Engineer: The target is the growth inhibitor PemK from Thioalkalivibrio.

Target sequence: MRRGDIVTVAAPGAYGKPRPAVVIQGDSLNQADPSSTIVALMTSAPVDAPLLRLTVPANEETGLRTTSQVQVNRILTLPVAKVGQTIGRLNDRQMVELNRLLAVVIGLT

Starting nanobody, numbered sequentially: EVQLVESGGGLVQAGGSLRLSCVASGIIIEGIFMAWYRQPPGNERDWVATIWEDETDYADSVKGRFTVSRDNAKNTLYLQMNSLEPEDTATYYCWDLKRDIWGQGTLVTVSS

Computed backbone of the complex, before any changes:
């Protein structure tokens, strides 16, 4: 799996229901430590929160069945056993915007 | 070839119990992430329960009534369903997250 992939994941606790997520861990770490990865959860229940959400369309490239949002502040480290197959990926424009939002959310700006 | 085969469905009266089985072949299910889903007639599949290692989680609508477990010696996932309600009527599927493989489903009908 690579950074920018959209995958199905199972998060613990109230998030036990499997749902889509975007892989955000750097690819050098995805190869060096294949036991876990870092994701940002996605939701199909949109809200107007432009600093916390990246809207991603449902199409063949994303593999989503409905327009969804990346919850940029919902970052998790998951064992690879809780990460399913890649269903799609973000395009380059979406990755640029994701990176901007991540920098804001984790205070790098 | 990996296959999941559900069984144990049937007709039951409200308040009754059923135990569903999901027999896996082509994989060892010990320790892996698996789930039960259900599809009510004319509706989308709804998540019911998950199991990973010894951790379990349940949809609110079944919590306290349903229990997921596995028997590693039989390579079988179970769903124990107690205090069944008519709203539990659905085709029940087991699912392997890692391989995205579904069983064929087993029908549960709960009559009032």
């Amino acid at each position: 799996m690579r950074r920018g992939d959209i995958v199905t994941v199972a998060a613990p606790g109230a998030y036990g229901k499997p749902r889509p997520a975007v892989v955000i861990q750097g690819d050098s770490l995805n190869q060096a430590d294949p036991s876990s990865t870092i994701v940002a959860l996605m939701t199909s229940a949109p809200v107007d929160a432009p600093l916390l959400r990246l809207t991603v369309p449902a199409n063949e490239e994303t593999g989503l069945r409905t327009t969804s949002q990346v919850q940029v502040n919902r970052i998790l480290t998951l064992p690879v056993a809780k990460v399913g197959q890649t269903i799609g990926r973000l395009n380059d424009r979406q990755m640029v915007e994701l990176n901007r939002l991540l920098a804001v959310v984790i205070g790098l700006t | 070839e990996v296959q999941l085969v559900e069984s144990g469905g049937g007709l039951v009266q409200a308040g009754g119990s059923l135990r569903l089985s999901c027999v896996a072949s082509g994989i060892i299910i010990e320790g892996i992430f698996m789930a039960w889903y259900r599809q009510p007639p004319g509706n989308e599949r709804d998540w019911v329960a998950t199991i990973w290692e010894d951790e379990t989680d349940y949809a609110d609508s079944v919590k306290g009534r349903f229990t997921v477990s596995r028997d590693n010696a039989k390579n079988t996932l179970y769903l124990q369903m107690n205090s069944l309600e008519p709203e539990d009527t659905a085709t029940y599927y087991c699912w392997d997250l890692k391989r995205d493989i579904w069983g064929q489903g087993t029908l549960v009908t709960v009559s009032s």

Analyst: All structures and outcomes here are computational predictions, and none is measured in a lab.

Engineer: The first design has F33E and D57S. Binder F33, in CDR1, rests against target A10 and P18, while D57, in CDR2, hydrogen-bonds to the backbone of target G16. What happens?

Analyst: It is predicted to bind far worse, with no reliable pose. Putting a charge against nonpolar residues may be costly here, though either mutation could contribute.

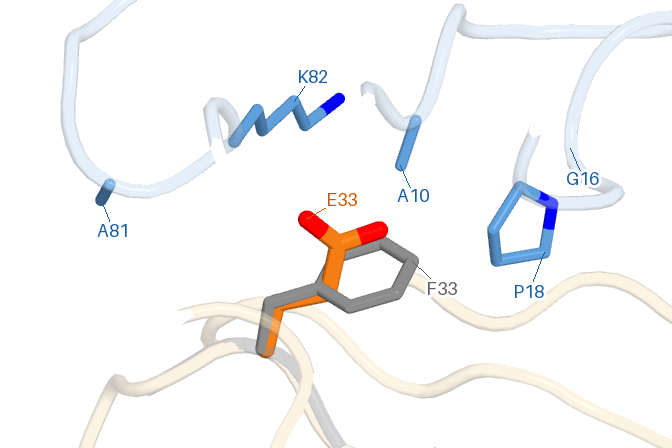
F33E overlaid on the earlier pose near target A10 and P18, with the old side chain gray, the new orange and target residues blue. The close-ups each come from a single predicted structure, whose polar contacts are dashed; the text counts only contacts that most of the models share.

Engineer: What about D57S with W52Y? W52, in CDR2, lies against target P79 and K82.

Analyst: Predicted affinity is higher, making this the running best. Y52 contacts target A81 and K82, and S57 still touches G16, without that hydrogen bond. The smaller ring may fit more comfortably, but the two effects can't be separated.

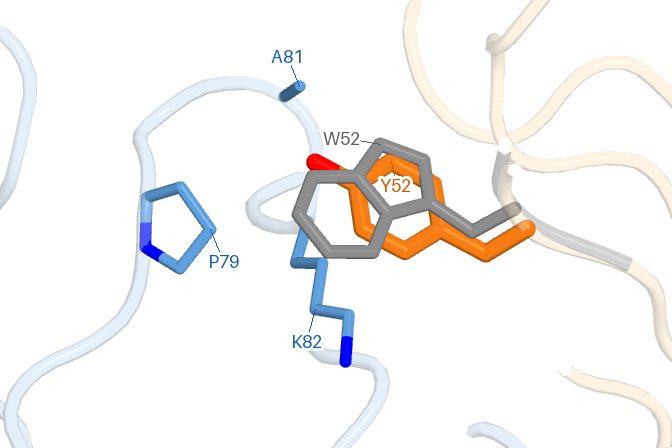
W52Y beside target P79, A81 and K82.

Engineer: On that background, take F33E with D54E. F33 still meets target A10 and P18, and CDR2's D54 has no steady contact.

Analyst: The modelled interface deteriorates sharply, leaving no trustworthy pose. Losing the ring's nonpolar contacts is the likelier cause.

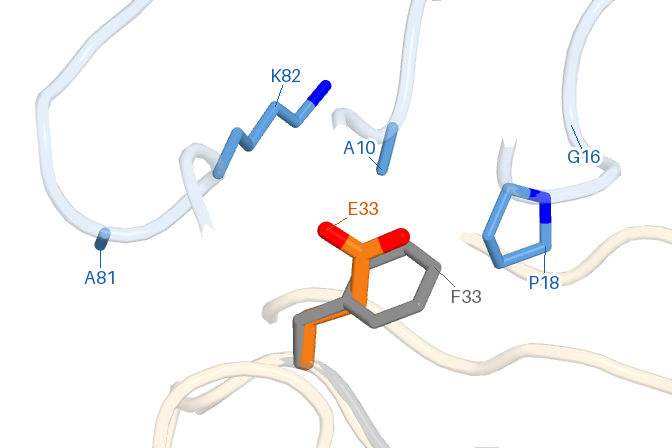
F33E superimposed on the earlier pose, near target A10 and P18.

Engineer: And F33E with M34L? M34, the next residue in CDR1, has no lasting target contact.

Analyst: Predicted affinity is much lower, and the placement is uncertain. Leucine next door evidently isn't enough to accommodate the glutamate.

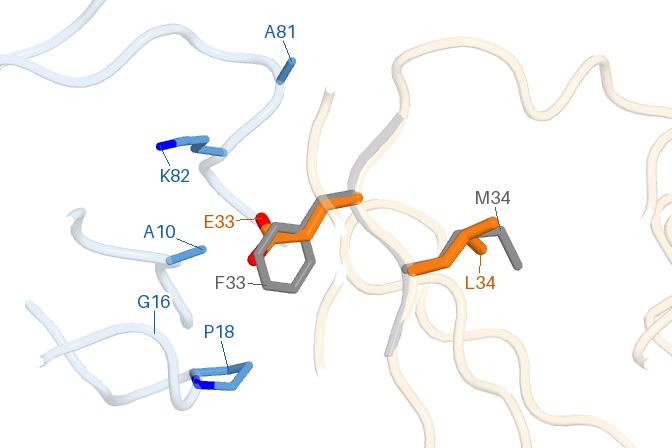
F33E and M34L on the earlier pose, near target A10 and P18.

Engineer: Suppose F33E comes with E30R, reversing a CDR1 charge that makes no steady contact.

Analyst: That is predicted to destabilize the complex severely, with no dependable pose. The shared F33E looks poorly tolerated in these backgrounds, so the running best stays.

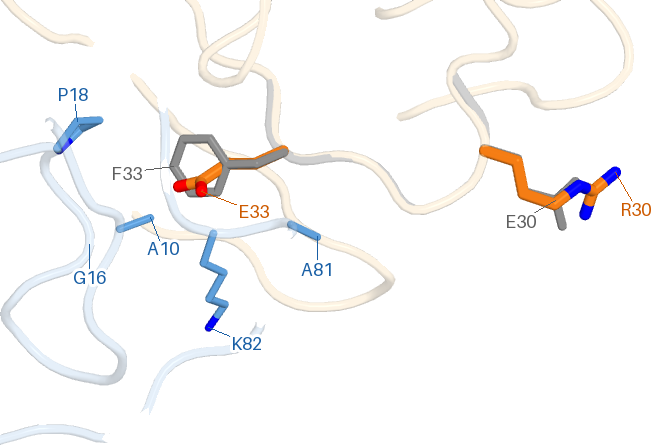
F33E and E30R overlaid on the earlier pose, near target A10 and P18.

Engineer: How about T50Y and W95V? CDR2's T50 hydrogen-bonds to the target's G16 backbone, and both it and CDR3's W95 touch target P18.

Analyst: The design is predicted to bind much worse and has no convincing pose. Tyrosine may crowd the target loop, while valine removes an aromatic surface well suited to proline.

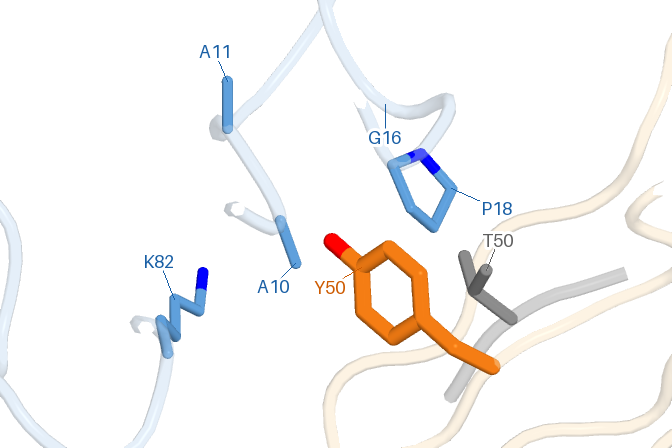
T50Y near target G16 and P18.

Engineer: Next come Y52H and L97V. Y52 meets target A81 and K82, and CDR3's L97 meets target T8, K82 and G84.

Analyst: Predicted affinity falls steeply, and no pose is reliable. Both side chains shrink, so they may no longer reach around the target's lysine.

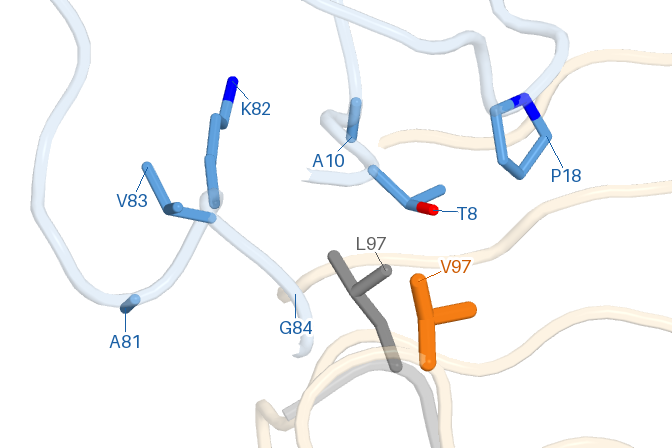
L97V near target T8, K82 and G84.

Engineer: Now combine F33E, M34L and D100N. F33 lies on target A10 and P18, M34 has no steady contact, and CDR3's D100 only grazes target Q85.

Analyst: The modelled interface improves, and all three join the running best. E33 forms a salt bridge with target K82. Binder Y37 and L97 pick up target P18, and E55 reaches P12, while T50 leaves P18 and L97 leaves T8 and K82. L34 stays off the target.

Since F33E with M34L fared badly, D100N makes the difference in this combination. Removing a negative charge may offset adding one, but N100 still only brushes Q85, so its contacts don't explain the effect.

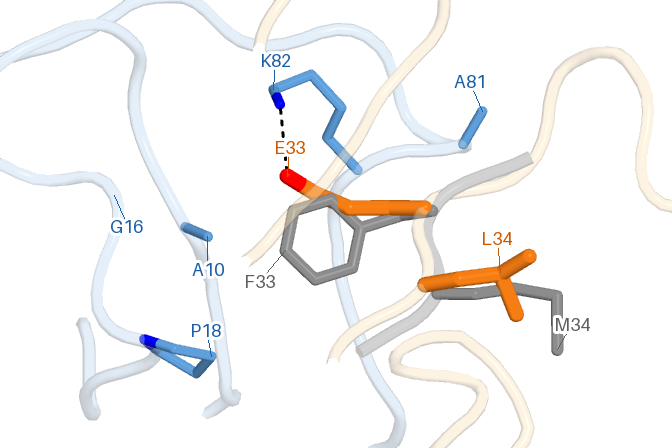
F33E and M34L near target A10, P18 and K82.

Engineer: What do E30R and D54E do together? Neither original residue holds a target contact.

Analyst: The design is predicted to bind better and becomes the running best. Neither new residue has a steady contact either, so any reason, such as overall charge or loop shape, is a guess.

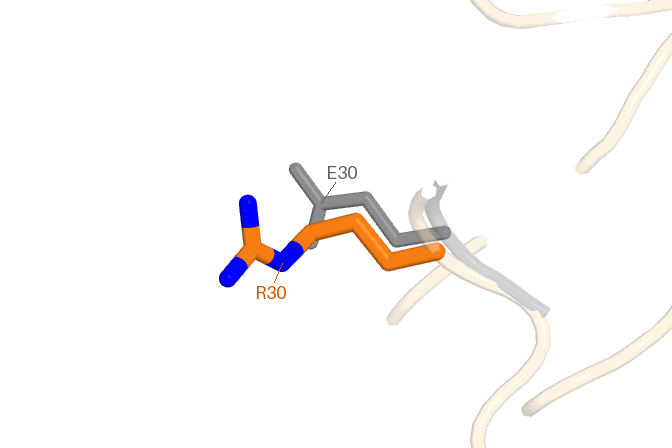
E30R, with no target residue close enough to be drawn.

Engineer: Consider T50S, Y52F and L97I. T50 bonds to the target's G16 backbone, Y52 touches target K82, and L97 now meets target V9 and P18.

Analyst: Conservative as they are, they are predicted to destabilize the complex greatly, and no clear pose emerges. A lost methyl, a lost hydroxyl or a shifted branch may upset a close fit.

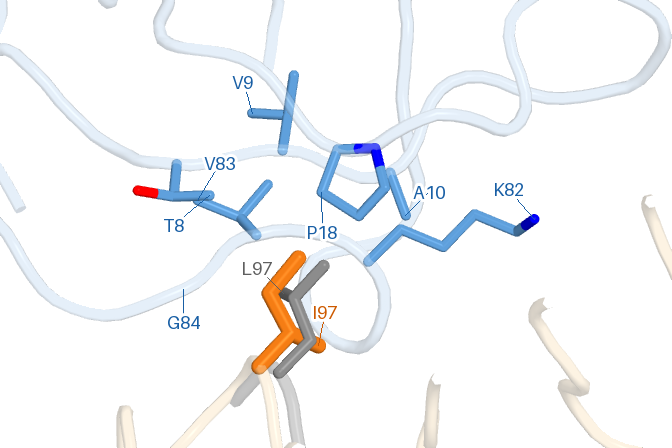
L97I near target V9 and P18.

Engineer: What of Y52Q and R99I? Y52 leans on target K82, and CDR3's R99 just brushes target Q85.

Analyst: Predicted affinity is far lower, without a credible pose. Glutamine lacks a flat ring to support the lysine's chain, although losing the arginine's charge could also matter.

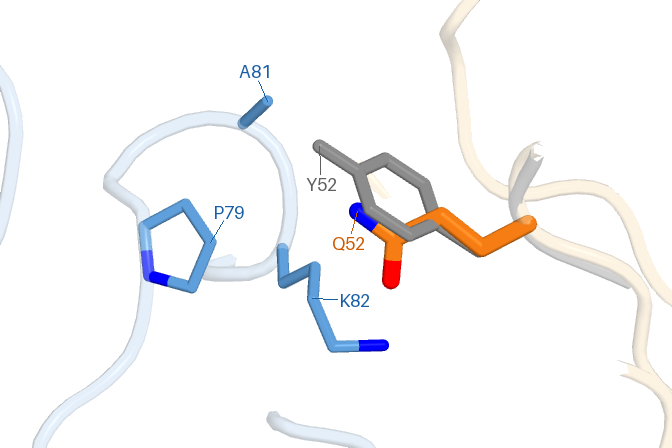
Y52Q on the earlier pose, near target P79, A81 and K82.

Engineer: Take T50F and N100V. T50 has its bond to target G16, and N100 lightly touches target Q85.

Analyst: The modelled interface deteriorates badly, and the binder's position is uncertain. Phenylalanine cannot make threonine's hydrogen bond, and valine may undo whatever asparagine contributes.

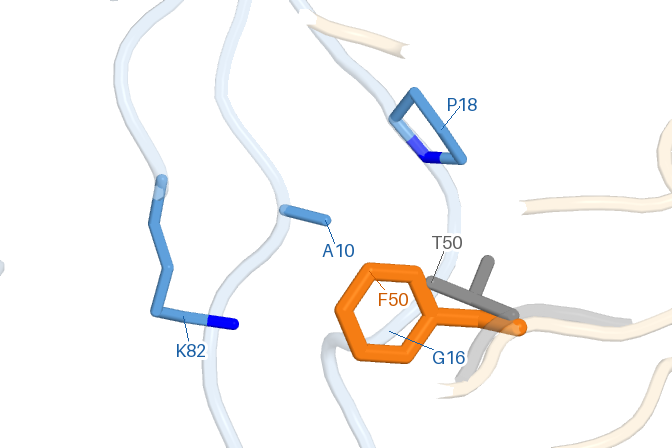
T50F overlaid on the earlier pose, near target G16 and P18.

Engineer: And T50I with K98V? T50 bonds to target G16, and CDR3's K98 to the backbone of target V80 and V83.

Analyst: This design is predicted to bind far worse, with no settled pose. Neither replacement side chain can donate a hydrogen bond, so two anchors are probably lost at once.

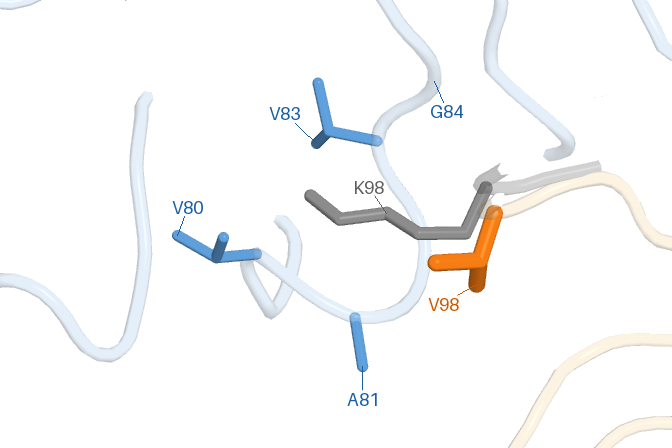
K98V on the earlier pose, near target V80 and V83.

Engineer: Then there are Y52G and L97F, replacing contacts with target K82 and with target V9 and P18, respectively.

Analyst: Predicted affinity drops a long way. F97 spreads over target T8, V9, A10, P18, K82, V83 and G84, binder E33 gains target A10, and N100 settles against Q85. G52, however, hardly reaches K82. The broader contact may not repay the missing tyrosine, or phenylalanine may itself be too bulky.

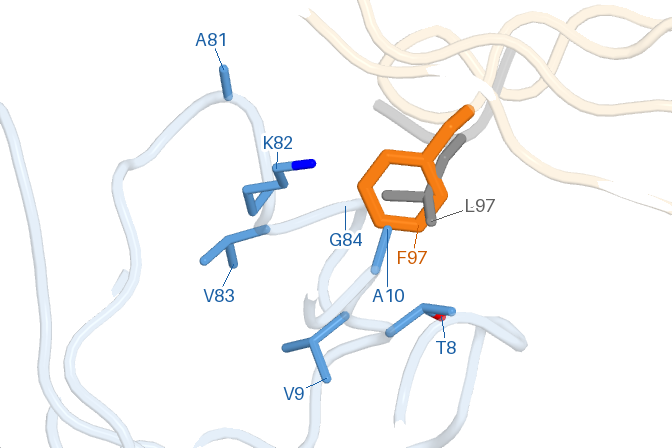
L97F among target T8, V9, A10, K82, V83 and G84.

Engineer: How do Y52D, L97S and K98R fare? The originals contact target K82, the V9 and P18 pair, and the V80 and V83 backbone, respectively.

Analyst: They are predicted to destabilize the complex heavily, and no pose can be trusted. Two large side chains become small and polar, and arginine may not reproduce lysine's bonding geometry despite keeping its charge.

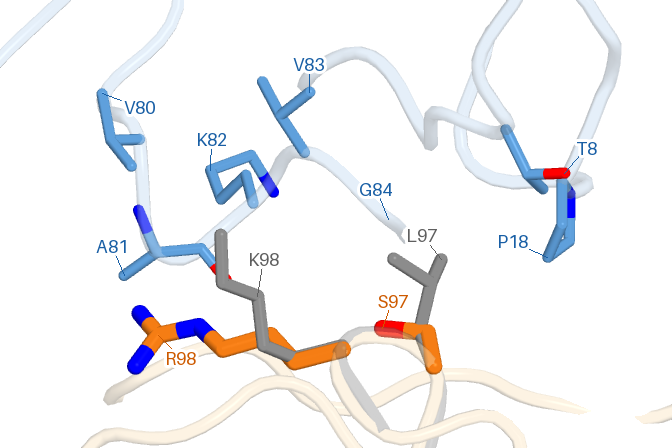
L97S and K98R overlaid on the earlier pose, near target P18, V80 and V83.

Engineer: What about G31D and Y52W? CDR1's G31 skims target A81, and Y52 sits against target K82.

Analyst: The modelled interface deteriorates greatly. Yet D31 gains a backbone hydrogen bond to target K82, and W52 touches P12 and K82. Those contacts don't explain the loss, though the loop may need glycine's flexibility.

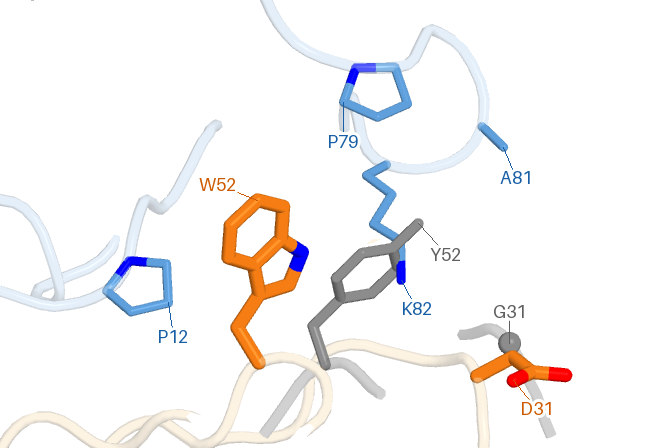
Y52W and G31D near target P12, A81 and K82.

Engineer: Pair G31D with E33F instead. G31 is at the edge of target A81, and E33 has the salt bridge to target K82.

Analyst: Predicted affinity is lower. D31 only grazes A81, while F33 returns to target A10 and P18. Binder T50 regains P18, Y52 regains A81, and L97 trades P18 for K82. Losing the salt bridge plausibly hurts, but G31D may share the blame.

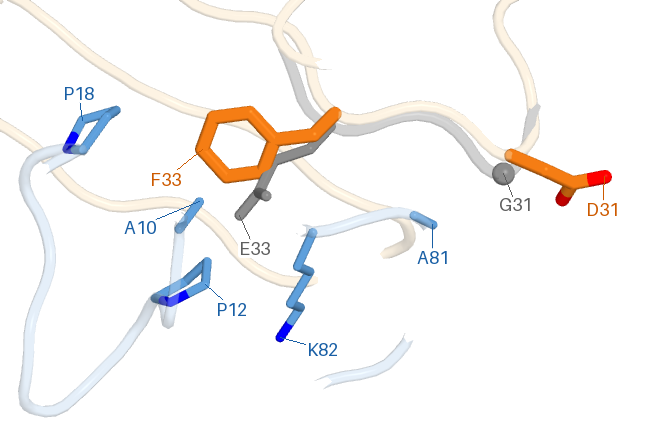
E33F and G31D near target A10, P18, A81 and K82.

Engineer: And G31L with Y52D, where the glycine skims target A81 and the tyrosine meets target K82?

Analyst: The design is predicted to bind much worse and lacks a reliable pose. An acid near the lysine may be no substitute for a ring, and leucine may strain CDR1.

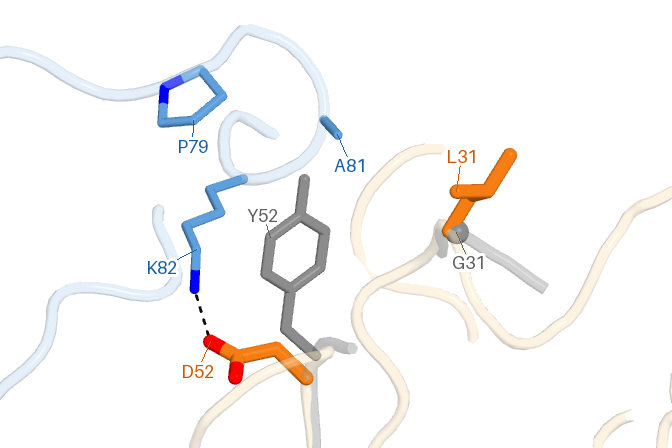
Y52D and G31L near target P79, A81 and K82.

Engineer: What happens with T50I and S57D? T50 bonds to the target's G16 backbone, while S57 touches G16 and now bonds to the target's G13 backbone.

Analyst: Predicted affinity is far lower, with no dependable pose. Both mutations remove a hydroxyl that probably helps hold this glycine-rich target loop.

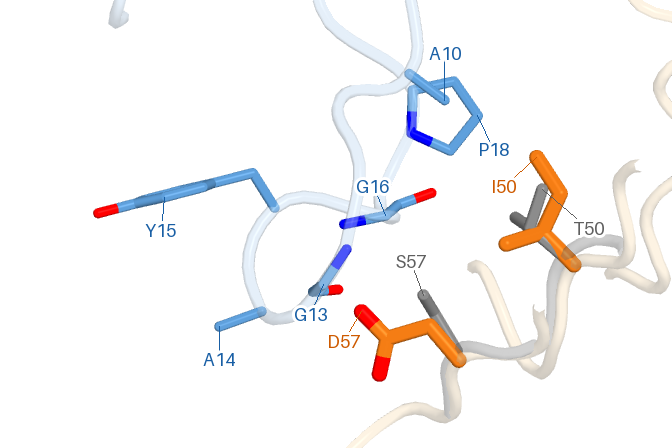
T50I and S57D on the earlier pose, near target G13, G16 and P18.

Engineer: Which design is best overall?

Analyst: It is the one carrying E30R, F33E, M34L, W52Y, D54E, D57S and D100N. It is predicted to bind far better than the start, with moderate confidence in its modelled interface.

Its sequence: EVQLVESGGGLVQAGGSLRLSCVASGIIIRGIELAWYRQPPGNERDWVATIYEEETSYADSVKGRFTVSRDNAKNTLYLQMNSLEPEDTATYYCWDLKRNIWGQGTLVTVSS

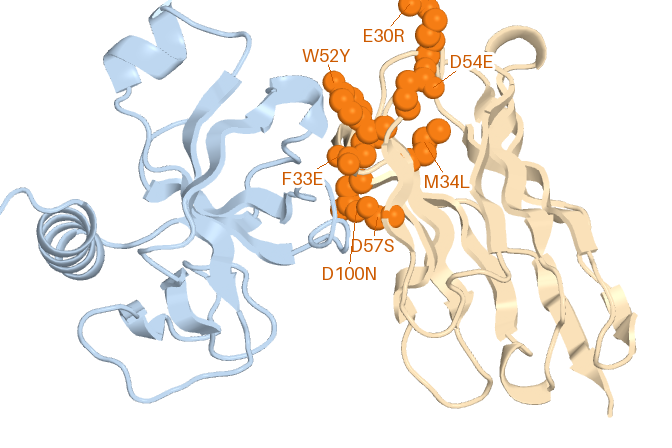
The whole final complex, with the target pale blue, the binder pale orange and side chains that differ from the start as orange spheres.

Engineer: So what does this target want from a binder?

Analyst: The predictions favor surrounding target K82 with the binder's acidic E33 and E55 and the ring of Y52. Glutamate at 33 succeeds only in designs that also carry L34 and N100. Target P18 takes aromatic and hydrophobic partners, namely binder Y37, W47, W95 and L97, with L97 also covering target V9.

The target's exposed backbone suits hydrogen-bonding side chains: binder T50 for G16, S57 for G13, and K98 for V80 and V83. R30 and E54 are favored as a pair, without direct contacts.

The predictions argue against replacing binder G31, T50, L97 or K98, or moving away from Y52, even with similar residues. Those mutations all come in combinations, so their individual costs remain uncertain.